Researcher: A glutamine at the end of a helix sits among the heavy-chain loops of this antibody Fv. It belongs to the target, chemotaxis protein CheX from Tranquillimonas rosea.

The target sequence is: MPDALLLSDRLDHAATAALHADLLARRGTALEVDGRKVTFLGTLAAQLLVSAKKTWAQDGLAFHITPSEDMAAQVDGLGLGEELLDGEAPR

The starting design is: VH: QVQLVQSGAEVKKPGESVKVSCKASGYNFTDYGIHWVRQAPGQGLEWMGWIRTNTGEPQYNEKFKGRVTITADKSTSTAYMELSSLRSEDTAVYYCARISPDDAYWGQGTTVTVSS VL: DIQMTQSPSSLSASVGDRVTITCKASQNISNYFAWYQQKPGKAPKLLISSASTLQSGVPSRFSGSGSGTDFTLTISSLQPEDFATYFCQQLDKFPFTFGQGTKVEIK

Here is the predicted structure of the unmutated complex.
Amino acid sequence: MPDALLLSDRLDHAATAALHADLLARRGTALEVDGRKVTFLGTLAAQLLVSAKKTWAQDGLAFHITPSEDMAAQVDGLGLGEELLDGEAPR
Amino acid sequence: QVQLVQSGAEVKKPGESVKVSCKASGYNFTDYGIHWVRQAPGQGLEWMGWIRTNTGEPQYNEKFKGRVTITADKSTSTAYMELSSLRSEDTAVYYCARISPDDAYWGQGTTVTVSS
Amino acid sequence: DIQMTQSPSSLSASVGDRVTITCKASQNISNYFAWYQQKPGKAPKLLISSASTLQSGVPSRFSGSGSGTDFTLTISSLQPEDFATYFCQQLDKFPFTFGQGTKVEIK
């Protein structure tokens, strides 16, 4: 997907600032988020993705995440599965 | 049940302003933005802009050259669109809508007639 | 801005005919695309979201297909209540843009 936002394999505290900037640059367009390489999802990055999903909902633009198995498990472990990944399947 | 109910028809002269209201019900108003779309007689649909109802931040189609102002009042679940410096080509039906990838809810439309 | 070009701008058809309306986007919009039906004096009604997802309460004779730049609305057997104007819309990016419309008339 040429227009997908590719998440890095480790979404720790340091990676969250870059993710925030990437999301801001994509405002006003439908967004596909490719999380298939993610092996670690930090809490701050997870919260940022939830905030982004709500922002895109306000815009009326699509926001879809394709998680890895690891990412999906970590989202679920944080209690965010329904909020962030409802209707999304890991690949 | 989601509803968007708009204010009634308006007749205006060139140079005047019009303000159309859009009252939302059946959902949490601050969860979704409100879009404004107009349709001139016999013509297609033209997106005018939208507002984030949670922050009050609007964005506008550049075509309207700063003549449009979109606002929202959270306490009444009502969005407003004001168009100033009216011209005869602004004669149209004005719609508010809650538009998303999966659904859309439209107000009944407000006819604005601009005649000299 | 993304231009949405519908074809044809109007057509005449009889009850029972198969009707095909096309819409072309000026750039790739994936499946971020919708079809609307509009009758005189009424607001647009969403028929199909995401290029092919039929809305609840819309008859199965309506179908949508396509992805990228080329999209098609098909009515398999036209009914009297289907005489209306049909619009496409892109939902890939702001500003949201619509096709100019296709008027479907009685032959």
């Amino acid at each position: 997907m040429p227009d997908a936002l590719l998440l890095s394999d480790r979404l720790d505290h340091a990676a969250t600032a870059a993710l925030h900037a990437d999301l801001l640059a994509r405002r006003g367009t439908a967004l596909e988020v490719d999380g298939r390489k993610v092996t670690f999802l930090g809490t701050l990055a997870a919260q940022l993705l939830v905030s982004a999903k709500k922002t895109w909902a306000q815009d009326g633009l699509a926001f879809h995440i394709t998680p890895s198995e690891d990412m999906a498990a970590q989202v679920d472990g944080l209690g965010l599965g329904e909020e962030l990944l409802d209707g999304e399947a890991p690949r | 049940q989601v509803q968007l109910v708009q204010s009634g028809a308006e007749v205006k002269k060139p140079g005047e302003s019009v303000k159309v209201s859009c009252k939302a019900s059946g959902y949490n108003f601050t969860d979704y933005g409100i879009h404004w779309v107009r349709q001139a007689p016999g013509q297609g649909l033209e997106w005018m802009g939208w507002i984030r109802t949670n922050t009050g931040e609007p964005q506008y189609n550049e075509k309207f050259k700063g003549r449009v102002t979109i606002t929202a009042d959270k306490s009444t679940s009502t969005a407003y669109m004001e168009l100033s410096s009216l011209r005869s080509e602004d004669t149209a039906v004005y719609y508010c809508a809650r538009i998303s990838p999966d659904d859309a809810y439209w107000g009944q439309g407000t006819t604005v007639t601009v005649s000299s | 801005d993304i231009q949405m070009t519908q074809s044809p701008s109007s057509l005449s058809a009889s009850v029972g005919d198969r009707v095909t309306i096309t819409c072309k986007a000026s750039q790739n919009i994936s499946n971020y695309f919708a079809w609307y039906q509009q009758k005189p004096g009424k607001a647009p009604k969403l028929l199909i979201s995401s290029a092919s997802t039929l809305q609840s309460g819309v008859p199965s004779r309506f179908s949508g297909s396509g992805s990228g730049t080329d999209f098609t609305l098909t009515i398999s057997s036209l009914q009297p209540e289907d005489f209306a104007t049909y619009f496409c819309q892109q939902l890939d990016k702001f500003p949201f843009t619509f096709g100019q419309g296709t008027k479907v008339e009685i032959k």

How does the Fv meet that glutamine?

Modeller: Target Q58 is hydrogen-bonded by VH T30, D31, G33 and T53, and its neighbour D59 forms a salt bridge with VH R52. VL lies against the adjoining target loops, around A30 and L61. Numbering is sequential along each chain. All structures and outcomes here come from computation, and none is measured experimentally.

Researcher: VL Y32, in CDR-L1, rests against target A30 and A62 and hydrogen-bonds to E32. What does Y32→F do?

Modeller: It is predicted to be tolerated, and the working design stays as it is. Phenylalanine keeps the alanine contacts but has no hydroxyl for E32, so that bond seems to add little.

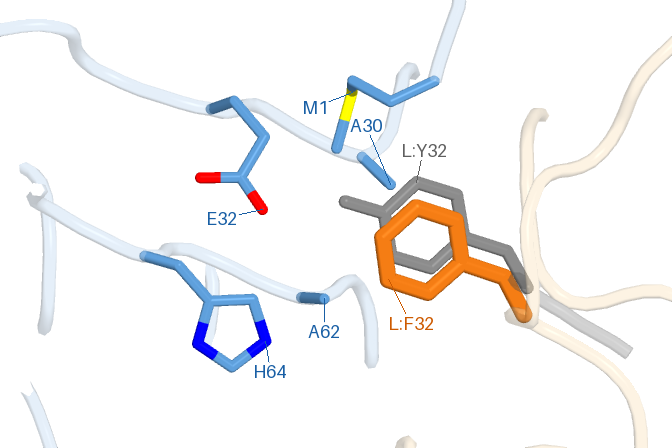
VL Y32→F near target A30, E32 and A62, with the old side chain gray, the new one orange and target residues blue. Dashes in these pictures mark polar contacts in a single prediction; the text follows the consensus of the predictions, so the two can differ.

Researcher: And a larger ring against those alanines, VL Y32→W?

Modeller: The prediction is about level. Tryptophan covers both and reaches target H64, but lacks the E32 bond. The extra surface apparently brings no net benefit.

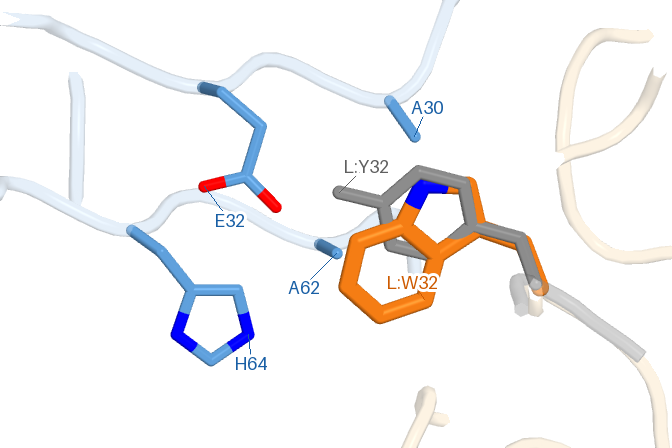
VL Y32→W with target A30, E32, A62 and H64.

Researcher: What if that tyrosine becomes small and polar, with VL Y32→N?

Modeller: Again there is no real predicted change. Asparagine only grazes A30 and A62, which suggests that even the ring's packing is dispensable.

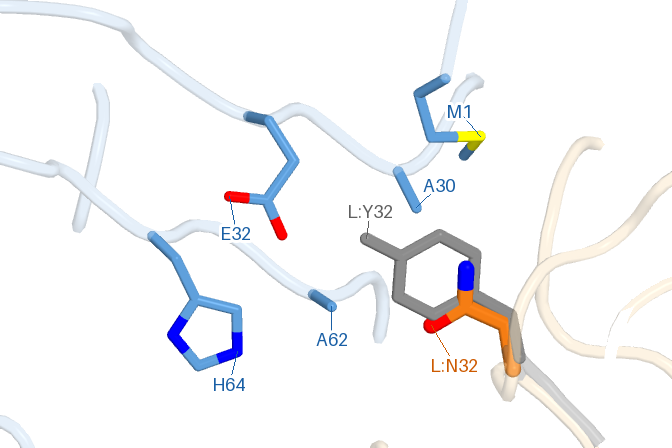
VL Y32→N with target A30, E32 and A62.

Researcher: How about a flexible, nonpolar chain in place of the ring, VL Y32→M?

Modeller: It performs much like tyrosine in silico. Methionine lies against both alanines without bonding to E32. The position appears permissive, and tyrosine stays.

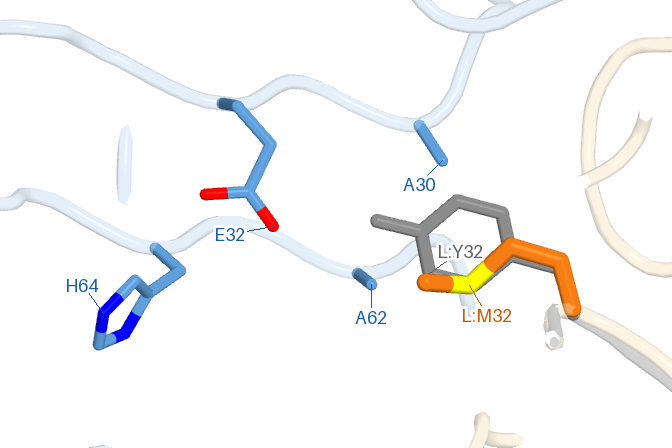
VL Y32→M with target A30, E32 and A62.

Researcher: VH T53, in CDR-H2, bonds to target Q58 through both backbone and side chain. How does T53→L fare?

Modeller: It comes out behind in the prediction and is dropped. The backbone bond survives, and VH W50 gains contact with Q58, but leucine cannot replace the hydroxyl's bond. Losing that small polar group, or adding bulk, probably explains the cost.

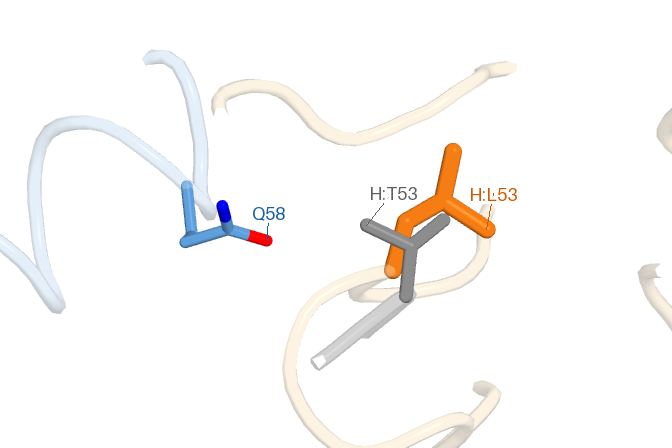
VH T53→L beside target Q58.

Researcher: VH has its own Y32, in CDR-H1, which only brushes target A57 and Q58. What happens with Y32→P?

Modeller: That edit is predicted to be damaging, so tyrosine remains. Proline does contact Q58, but VH D31 loses its bond to Q58 and VH H35 its bond to the D59 backbone. Proline restricts the main chain and may distort the loop. A residue with little direct contact can still help position its neighbours.

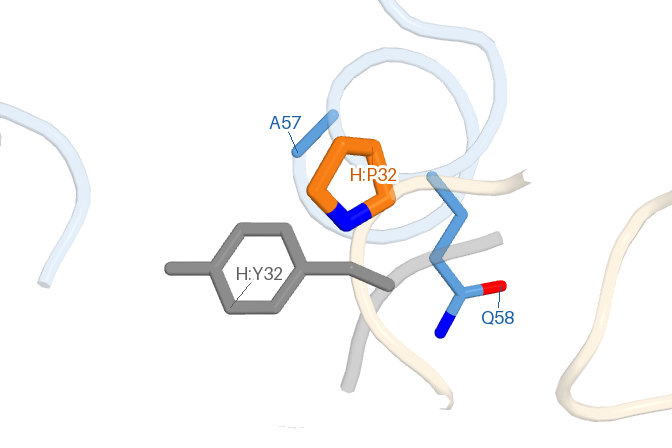
VH Y32→P with target A57 and Q58.

Researcher: VH R52 lies against target Q58, pairs with D59 and sits near the like-charged R27. What about R52→K?

Modeller: The result is a poorer predicted binder, and arginine is kept. Lysine still touches Q58 and remains near R27, but the salt bridge is gone. Positive charge alone seems insufficient: arginine's longer reach and broad guanidinium group probably suit D59 better.

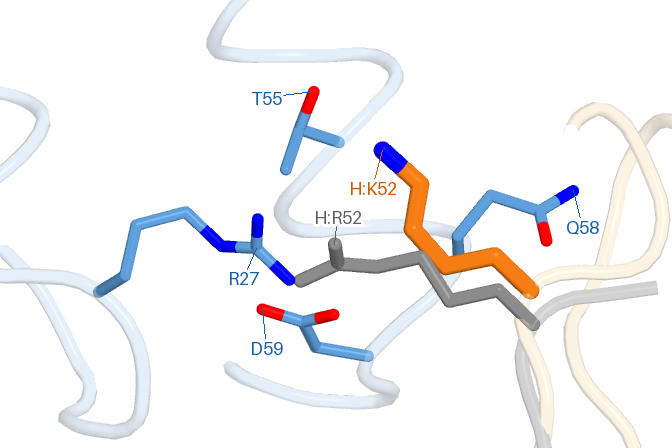
VH R52→K with target R27, Q58 and D59.

Researcher: VH G33 makes a backbone-to-backbone hydrogen bond with target Q58. What does G33→S give?

Modeller: It is neutral in the prediction and is not adopted. Serine keeps that bond, nestles against Q58 and bonds its hydroxyl to the Q58 backbone, while VH N54 also gains a bond to Q58. However, VH D31 and T53 lose their backbone bonds to Q58, and VH H35 loses its bond to D59. The changes plausibly cancel.

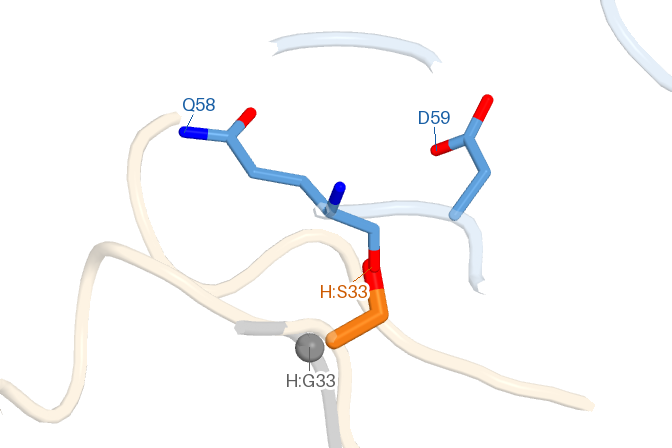
VH G33→S with target Q58 and D59.

Researcher: And a long, charged residue at the same backbone contact, VH G33→R?

Modeller: That is a large predicted loss, and glycine stays. The complex cannot be modelled with confidence, so there are no reliable contacts to interpret. A position this close to Q58 probably has room for serine but not arginine.

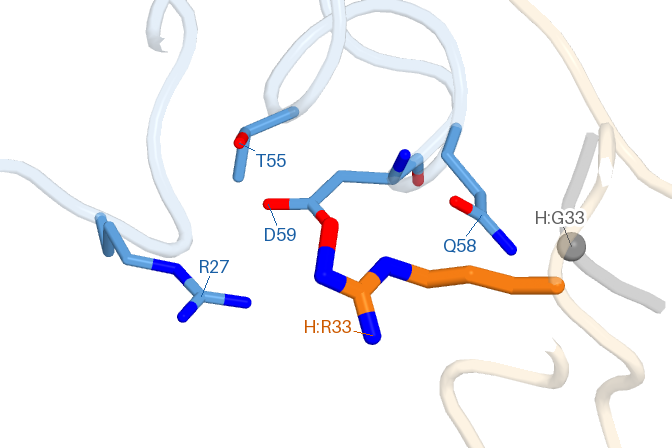
VH G33→R with target R27, Q58 and D59.

Researcher: VL D92, in CDR-L3, meets target A30 through a backbone-to-backbone bond. How does D92→Y do?

Modeller: It outperforms the starting Fv in silico and becomes the working design. The A30 bond persists, and tyrosine now lies against target P2 and T29. Aromatic rings pack well against proline, so the likely benefit is covering surface that the short, charged aspartate left unused.

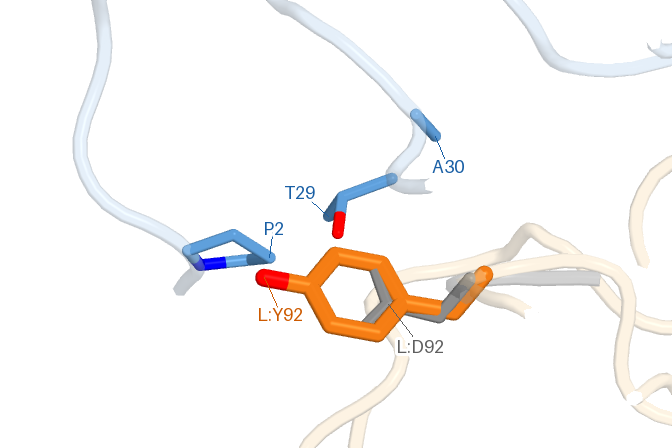
VL D92→Y with target P2, T29 and A30.

Researcher: VL F94, in the same loop, bonds backbone to backbone with target G28 and touches G28, D59 and L61. With Y92 in place, what does F94→R do?

Modeller: It comes out roughly even in the prediction and is not carried forward. Arginine keeps the G28 contacts, forms a salt bridge with D59 and bonds to its backbone. But it gives up L61, while VH H35 loses its D59 bond and VL K93 its contact with T29. The new polar contacts seem only to offset those losses.

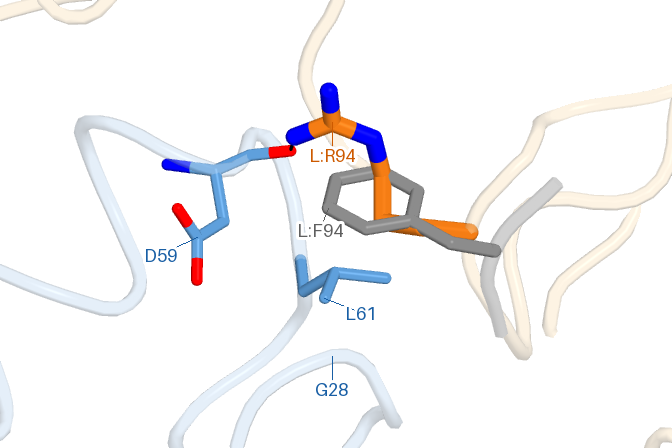
VL F94→R with target G28, D59 and L61.

Researcher: VH P101, in CDR-H3, sits against target G60, L61 and A62. What about P101→V?

Modeller: Predicted binding is essentially unchanged, so proline stays. Valine touches A62 and, having the backbone NH that proline lacks, can bond to the G60 backbone. VH S100 gains contact with G60 and VL Y92 with A30, but this position's L61 contact and the VH H35 bond to D59 disappear. It looks like an even trade.

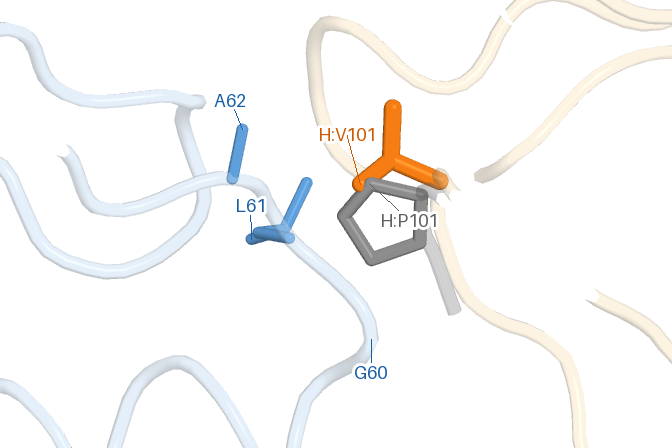
VH P101→V with target G60, L61 and A62.

Researcher: Back at VH T53, with its backbone and hydroxyl bonds to target Q58, how does the polar edit T53→Q fare?

Modeller: It underperforms the working design in silico and is set aside. Glutamine makes no lasting target contact, and VH D31 loses its bond to Q58, although VH N54 gains one. Together with leucine, this suggests that threonine's compact shape matters and polarity alone is not enough.

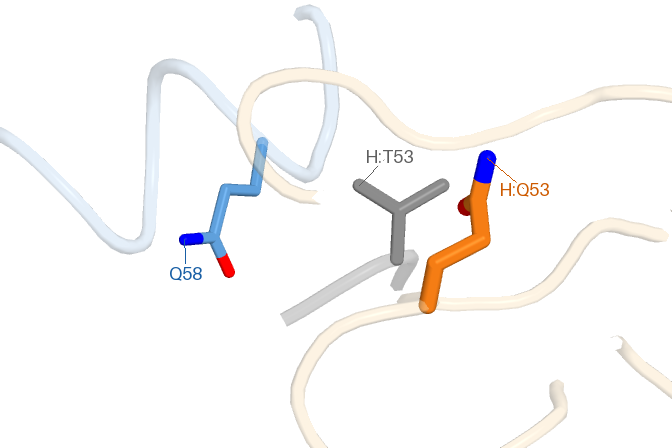
VH T53→Q beside target Q58.

Researcher: What if VL F94, whose ring touches target G28, D59 and L61, changes by F94→L?

Modeller: That is predicted to be advantageous, and it joins Y92 in the working design. Leucine keeps the G28 backbone bond and the packing against D59 and L61. VL F96 now reaches G60 and VH N54 gains a backbone bond to Q58, though packing against G28 and the VL K93 contact with T29 are lost. A smaller nonpolar side chain may let the Fv settle more closely without abandoning L61, as arginine does.

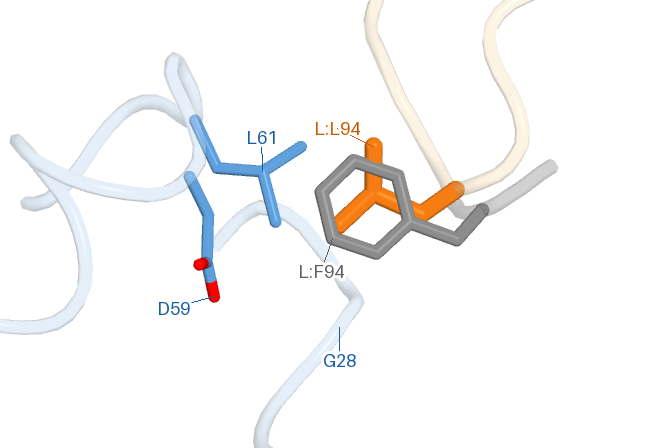
VL F94→L with target G28, D59 and L61.

Researcher: VH T30, in CDR-H1, bonds to target Q58 through its backbone. What does T30→I change?

Modeller: The edit is predicted to be tolerated, with no gain, and threonine is retained. Isoleucine makes the same backbone bond, so the side chain probably matters little.

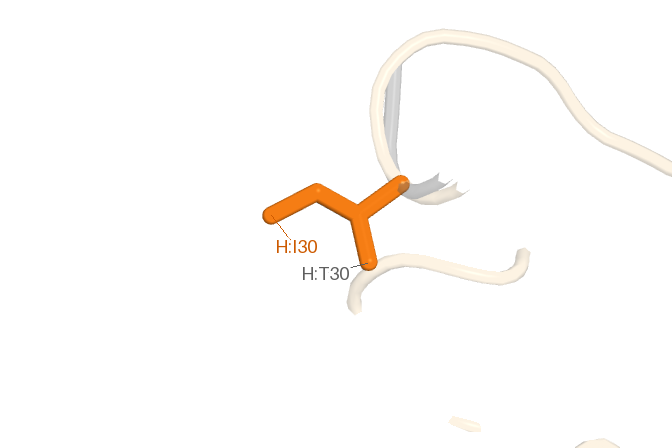
VH T30→I, with no target residue close enough to be drawn.

Researcher: Which design is best overall?

Modeller: The one carrying VL D92→Y + F94→L. It is a far better predicted binder than the start, with a confidently modelled interface in which VL N28 and S30 also touch target M1 and P2, respectively.

Its sequence is: VH: QVQLVQSGAEVKKPGESVKVSCKASGYNFTDYGIHWVRQAPGQGLEWMGWIRTNTGEPQYNEKFKGRVTITADKSTSTAYMELSSLRSEDTAVYYCARISPDDAYWGQGTTVTVSS VL: DIQMTQSPSSLSASVGDRVTITCKASQNISNYFAWYQQKPGKAPKLLISSASTLQSGVPSRFSGSGSGTDFTLTISSLQPEDFATYFCQQLYKLPFTFGQGTKVEIK

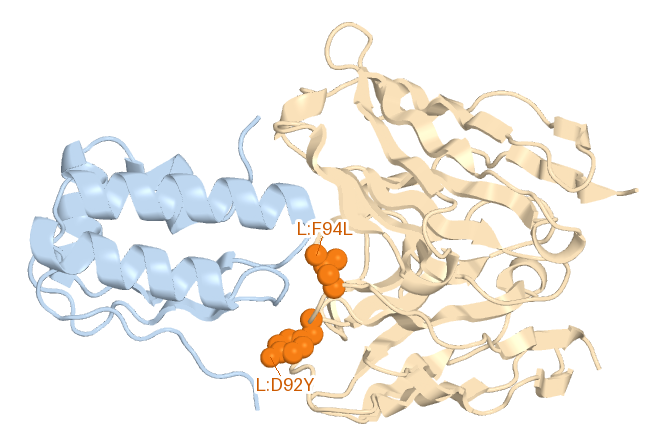
The final complex, with the target pale blue, the binder pale orange and side chains that differ from the start as orange spheres.

Researcher: What does this target want from a binder?

Modeller: The predictions favor a close ring of hydrogen bonds around target Q58, supplied largely by the backbone of CDR-H1 and CDR-H2. That means glycine or serine at VH 33, arginine at VH 52 to pair with D59, and threonine at VH 53, although its hydroxyl bond is absent from the final model.

In VL, they favor tyrosine at 92 to cover target P2 and T29, and leucine at 94 against D59 and L61, both keeping their backbone bonds to the target loop. VL 32 accepts varied side chains, while VH 30 tolerates isoleucine and VH 101 valine.

The edits to avoid, by these predictions, lie around Q58 and D59: proline at VH 32, lysine at VH 52, longer side chains at VH 53 and, above all, a bulky residue such as arginine at VH 33.